Nanobody design against a bacterial PadR family regulator

The target was a bacterial DNA-binding transcriptional regulator of the PadR family.

Target sequence: MNRSHLGEMELMVLLVVVRLGDNAYGVPISKELLILAEREVSLGSIYAALGRLESKGFVSSSLGEPTPERGGRAKQYFRVTNSGVQALKLTRVTLTRLWNDVPLLQ

Starting nanobody, numbered sequentially rather than by an antibody scheme: DVQLQASGGGSVQAGGSLRLSCVASQNIFGGNVVGWYRQVPGSQRERVALIYRSLINYAGSVEGRFTISRDNAKNSIYLQMNNLKPEDSAVYYCRARDEIDYWGQGTQVTVSS

Structure prediction before any mutation:
């Protein structure tokens, strides 16, 4: 697989999964994207991005405990993997190199 | 089932101030993305200011002039609008974003030059 390739939505979702720690599922991810990235992102798009991230090995999923807020249904939680962390670090390095020494962006 | 009631709009001269209030019928502002949007006729609704937990986000056009706040005990959020400009004229809507979107009915702000 291309271990370093992240689409824009995948990059943002993966970062939010890292931020949320053990509370990463669709609803809090959507809230973080709205407040921090100013993006209205549907739950469908978030779960599609999570699916692609999981198939690349950058996140893993598990079922958590049901809560009253969800009518007793278990939530599917997501956690970043070591490969996911490495993909984020490489992406930051690559984007930083591309950003450096561009006079229009200074 | 959840109702948002916006108030505090009105007419004011440029440079003036207004304070908007939004009261929820239930305690919904504490755990959600909440805040204010505005709309002029013929345009899409635009974000003004949002709160989520300890994070606050302002549109660039209002930063430094507007202050959003939340009072969970009163089930209320507020928007203090200072140094108002004619381009701030719009209908202002409060929003609470959970799994379901809750919107207030809007309150008109009119700023004359």
């Amino acid at each position: 697989m291309n271990r370093s390739h992240l689409g824009e939505m995948e990059l943002m979702v993966l970062l939010v999964v890292v931020r949320l720690g053990d509370n990463a599922y669709g609803v809090p991810i959507s809230k973080e994207l709205l407040i921090l990235a100013e993006r209205e992102v549907s739950l469908g798009s978030i779960y599609a991005a999570l699916g692609r991230l999981e198939s690349k090995g950058f996140v893993s999923s598990s079922l958590g405990e049901p809560t009253p807020e969800r009518g007793g249904r278990a939530k599917q939680y997501f956690r970043v993997t070591n490969s996911g962390v490495q993909a984020l670090k490489l992406t930051r390095v690559t984007l930083t190199r591309l950003w450096n020494d561009v006079p229009l962006l200074q | 089932d959840v109702q948002l009631q916006a108030s505090g709009g009105g007419s004011v001269q440029a440079g003036g101030s207004l304070r908007l209030s939004c009261v929820a019928s239930q305690n919904i502002f504490g755990g959600n993305v909440v805040g204010w949007y505005r709309q002029v006729p013929g345009s899409q609704r635009e974000r003004v200011a949002l709160i989520y937990r300890s994070l606050i986000n302002y549109a660039g056009s209002v930063e430094g002039r507007f202050t959003i706040s939340r009072d969970n005990a009163k089930n209320s959020i507020y928007l203090q609008m200072n140094n108002l400009k004619p381009e701030d004229s719009a209908v202002y809507y409060c929003r609470a974003r959970d799994e379901i979107d809750y919107w207030g009915q809007g309150t008109q702000v009119t700023v004359s030059s």

All structures and binding effects described here were computed, not measured.

1. The first design, N57W/R95L, severely compromised predicted affinity. In CDR2, N57 had hydrogen-bonded to the target's E38 and I35 backbone, while R95 in CDR3 had formed a salt bridge with target E40. The variant could not be placed reliably on the target. Losing those polar partners was a plausible cause, though the two replacements could not be judged separately. The starting nanobody remained the working design.

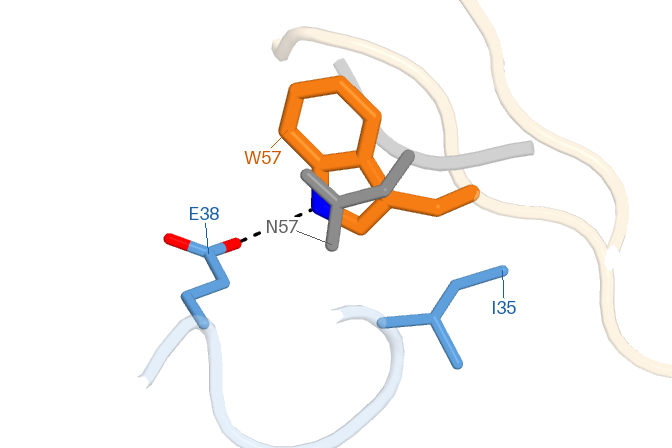
N57W beside target I35 and E38, with the old side chain gray, the new one orange and target residues blue. These views use one predicted model apiece and draw its polar contacts as dashes; the text follows the consensus of the predictions, so the two can differ.

2. According to the model, Y52W/E99I likely diminished binding greatly. In CDR2, W52 kept the tyrosine's contacts with target K31, E32 and I35 and added a hydrogen bond to E32. In CDR3, however, I99 lost the glutamate's salt bridge to target R70 and most of its contact with V27. Binder N57 also stopped resting against target E38. The losses apparently outweighed the new bond, and both replacements were dropped.

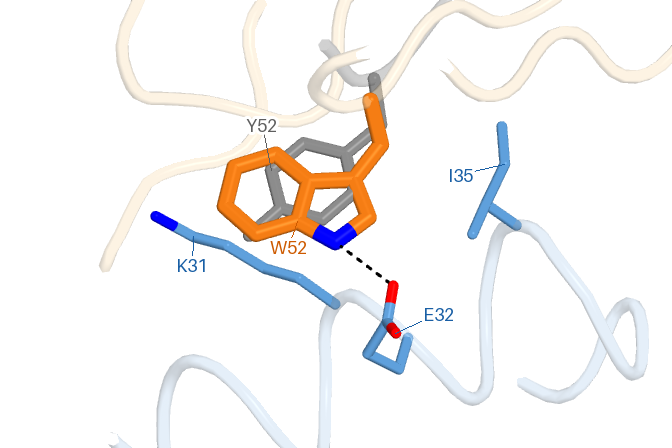
Y52W with target K31, E32 and I35.

3. After D98N, the binder was predicted to bind more loosely. This CDR3 aspartate had paired with target K31, whereas the similarly sized but neutral asparagine only grazed K31 and V27, suggesting that the charge mattered. Elsewhere, binder R53 gained a salt bridge to target E32, and binder R97 lost its packing against target L34. D98 stayed.

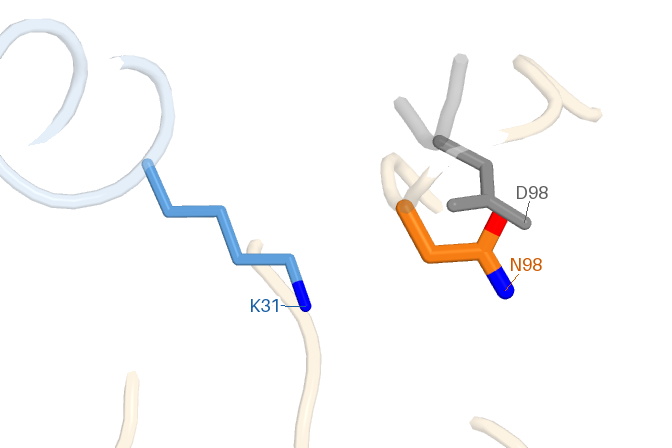
D98N beside target K31.

4. The modelled complex with L55R was about as tight as that of the working design. Like the leucine, the CDR2 arginine lay against target I35 and L36. It added a salt bridge to target E32 but approached the positive charge of target R19, so attraction and repulsion may have cancelled. The working design was unchanged.

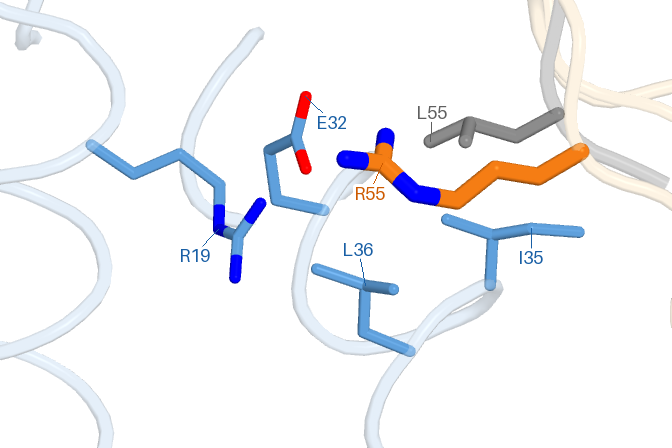
L55R among target R19, E32, I35 and L36.

5. For I51F/R53I, predicted affinity was reduced. Both CDR2 positions were peripheral: residue 51 only brushed target I35 before and after, and I53 lost the arginine's faint contact with target N23. These small differences did not explain the decline, and neither replacement was kept.

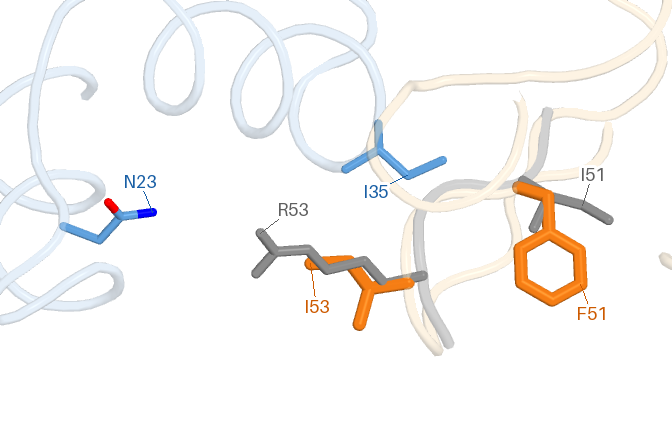
I51F/R53I with target N23 and I35.

6. By the model's account, L55I likely had no effect on binding. Isoleucine covered the same hydrophobic pair on the target, I35 and L36, which seemed indifferent to where the side chain branched. The working design kept its leucine.

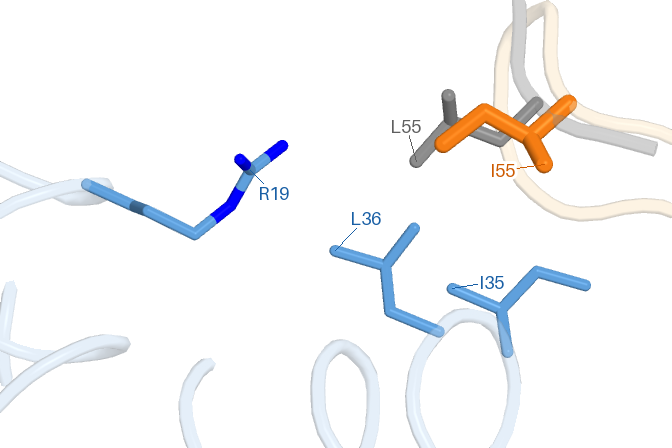
L55I near target R19, I35 and L36.

7. With R53K/R97Y, the binder was expected to bind tighter. In CDR3, Y97 preserved the hydrogen bond to target S30 and settled against S30 and K31, giving up the arginine's contact with L34 and salt bridge to E40. K53 remained marginal, just reaching target E32. Binder E99 gained a hydrogen bond to target Y25, while binder G31 and N32 lost theirs to target K31, and Y52 drew away from target E32. The ring may have suited this helical surface, although the two replacements were made together. This became the working design.

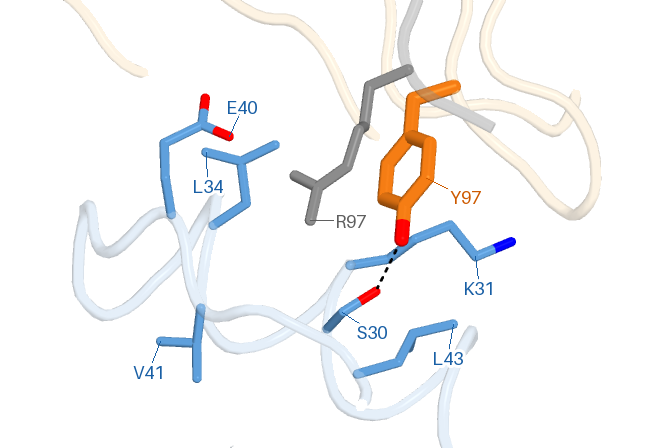
R97Y with target S30, K31, L34, E40, V41 and L43.

8. The complex bearing L50Y/R95K was predicted to be far looser than that of the new working design. L50 in CDR2 had sat against target L34, and R95 had paired with target E40. No dependable binding arrangement emerged, so crowding by tyrosine and the shorter reach of lysine were only possible explanations. The pair was discarded.

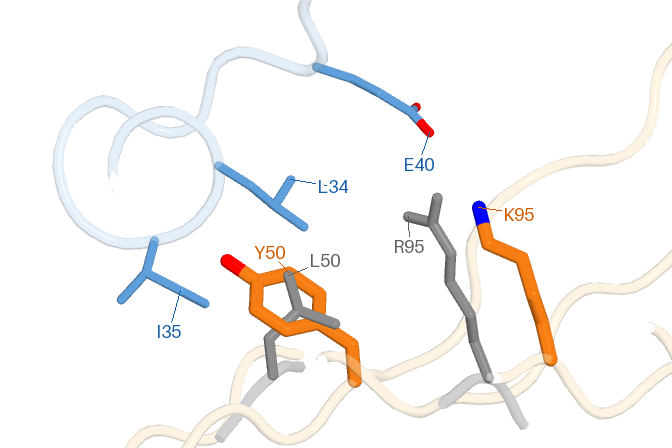
L50Y/R95K with target L34, I35 and E40.

9. For V33M/E99Y, computed affinity fell sharply. V33 in CDR1 had nestled against target K31 and L34, while E99 had hydrogen-bonded to target Y25 and lain against V27. The larger side chains may not have fitted, but the modelled complex was too uncertain to show this. Neither was carried forward.

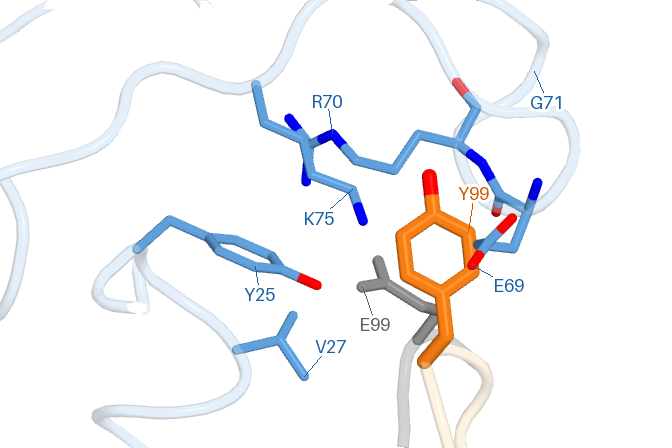
E99Y laid onto the earlier design's pose, with target Y25, V27, E69, R70, G71 and K75.

10. The model indicated that L55R, now on the R53K/R97Y background, likely enhanced binding. The arginine again contacted target I35 and L36 close to R19, this time without the E32 salt bridge. Binder N57 exchanged its hydrogen bond to target E38 for one to the L34 backbone. The contacts did not clearly explain why a previously neutral replacement helped here. R55 joined the working design.

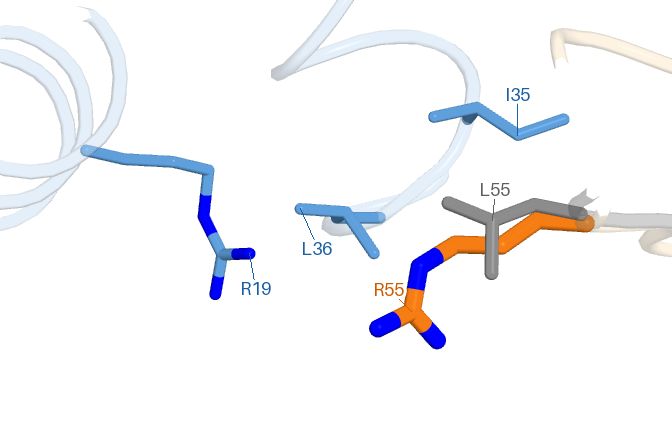
L55R beside target R19, I35 and L36.

11. After Y97F, the binder was expected to hold the target more loosely. Phenylalanine kept the ring against target S30 and K31 but had no hydroxyl to bond with S30, and binder N57 lost its packing against target E38. The hydroxyl therefore seemed to contribute something the ring alone could not, and Y97 was retained.

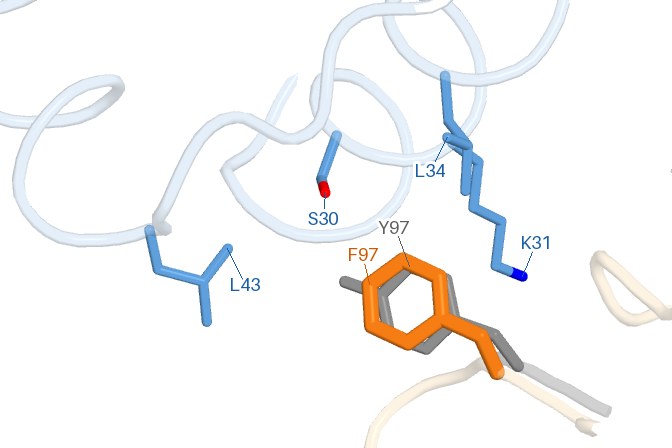
Y97F with target S30, K31, L34 and L43.

12. With I56G, the complex was predicted to be about as tight as before. This CDR2 position only skirted target I35 with either residue, so removing the side chain probably cost the interface little. Binder E99 picked up a contact with target E69, without evident benefit. The replacement was not adopted.

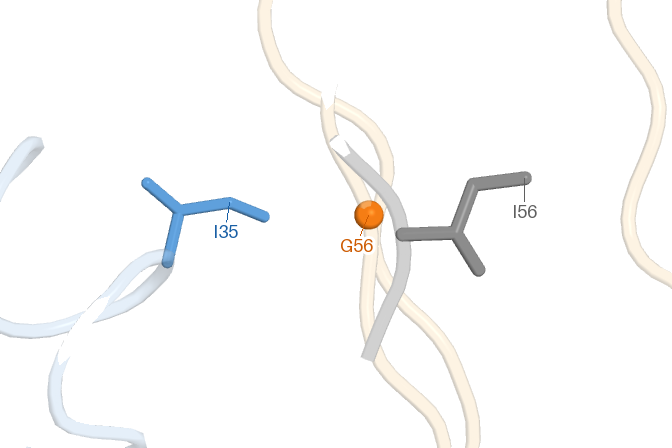
I56G near target I35.

13. N57T left predicted affinity essentially unaltered. Asparagine had hydrogen-bonded to the backbone of target L34 and I35 and leaned on E38, whereas threonine simply rested against I35. That packing may have compensated for the lost bonds. N57 stayed in the working design.

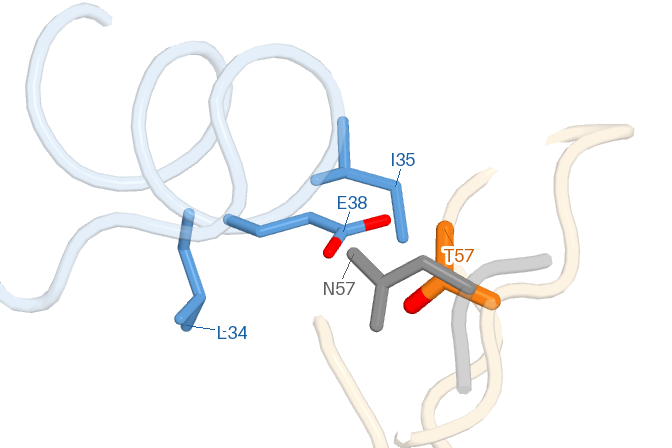
N57T with target L34, I35 and E38.

14. In the model, L50G greatly diminished binding. Glycine removed the leucine's contact with target L34 and scarcely reached I35. The binder also lost Y37's hydrogen bond to target E40, R55's packing against I35 and N57's bond to the L34 backbone. New hydrogen bonds, from binder N32 to target K31 and from binder R47 to the L34 and I35 backbone, apparently could not make up for a hydrophobic gap. L50 was kept.

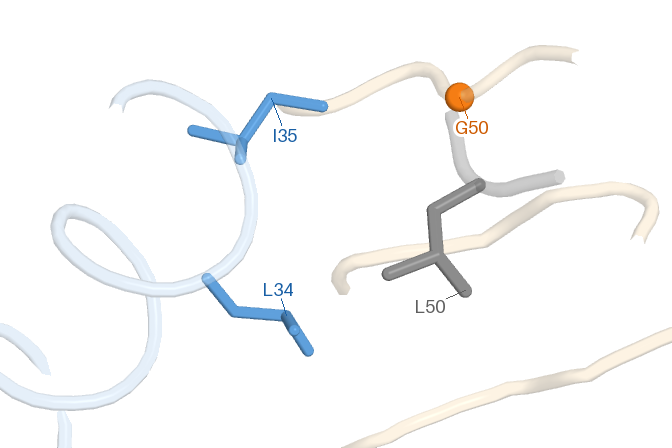
L50G beside target L34 and I35.

15. After N32Y, the binder was predicted to bind tighter. Neither residue at this CDR1 position made a persistent contact with the target, so the contacts offered no explanation. An effect on the shape of the loop was conceivable but not shown. Y32 entered the working design.

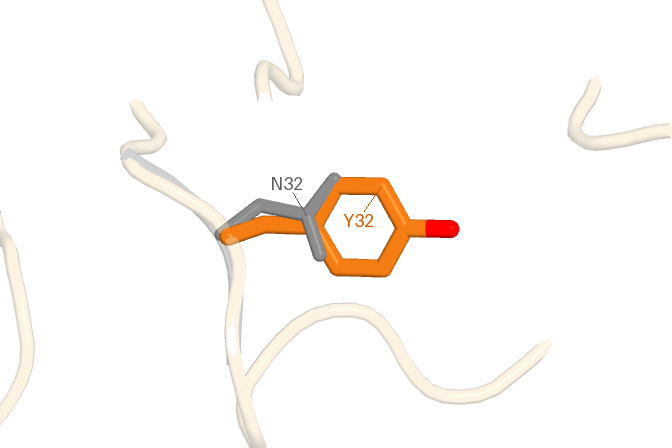
N32Y, with no target residue close enough to be drawn.

16. The computed complex bearing D98I was looser than that of the working design. Isoleucine gave up the salt bridge to target K31 and made only glancing contact with K31 and V27. Together with D98N, this pointed to negative charge as the useful property here, and the aspartate stayed.

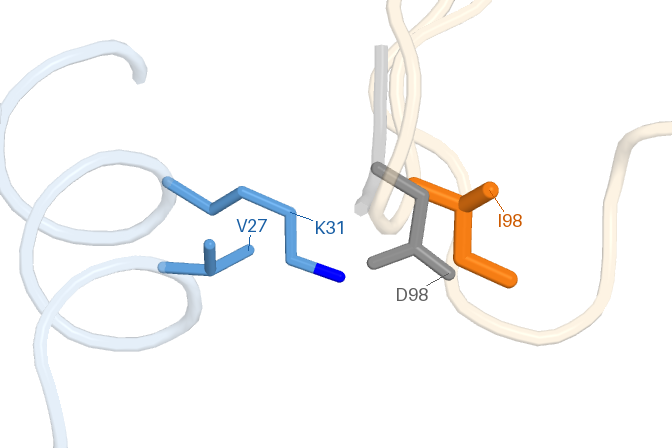
D98I with target V27 and K31.

17. The double reversion R55L/Y97R compromised predicted affinity. L55 still covered target I35 and L36 but lacked the E32 salt bridge that R55 had by then formed. R97 kept the bond to target S30 and regained E40, but lost the ring's contact with K31. Binder V33 regained target L34, N57 rearranged its contacts, and E99 lost its bond to target Y25. The result supported R55 and Y97 as a pair, and both remained.

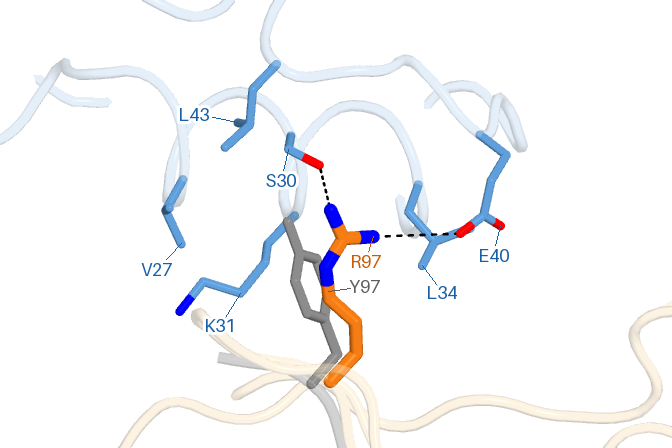
Y97R with target V27, S30, K31, L34, E40 and L43.

The best design overall was the fifteenth, carrying N32Y/R53K/L55R/R97Y. Its interface was modelled with confidence, and it was predicted to bind far better than the starting nanobody.

Final sequence: DVQLQASGGGSVQAGGSLRLSCVASQNIFGGYVVGWYRQVPGSQRERVALIYKSRINYAGSVEGRFTISRDNAKNSIYLQMNNLKPEDSAVYYCRAYDEIDYWGQGTQVTVSS

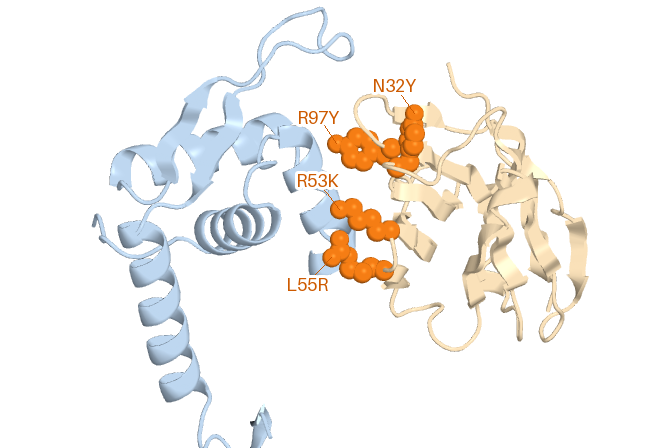
The whole final complex, with the target pale blue, the binder pale orange and side chains that differ from the start as orange spheres.

The predictions favored a binder that covered the target's helical K31, L34, I35 and L36 with close packing and met the surrounding charges with opposite ones. Binder V33, L50 and Y52 supplied much of that packing, with the clearest evidence for leucine at 50. Around them, binder D98 paired with target K31, R95 and framework Y37 with target E40, and framework R47 with target E38, while E99 engaged target Y25 and V27. The two framework residues were never varied.

Position 97 was best served by an aromatic ring with a hydroxyl for target S30. Position 55 accepted leucine, isoleucine or arginine, with arginine preferred once R53K/R97Y was present. Tyrosine was favored at binder position 32 for no visible reason, and positions 56 and 57 tolerated smaller residues. The predictions argued against removing the side chain at 50, the hydroxyl at 97 or the negative charge at 98. They also disfavored every design that replaced R95 or E99, although each of those carried a second replacement that could have shared the blame.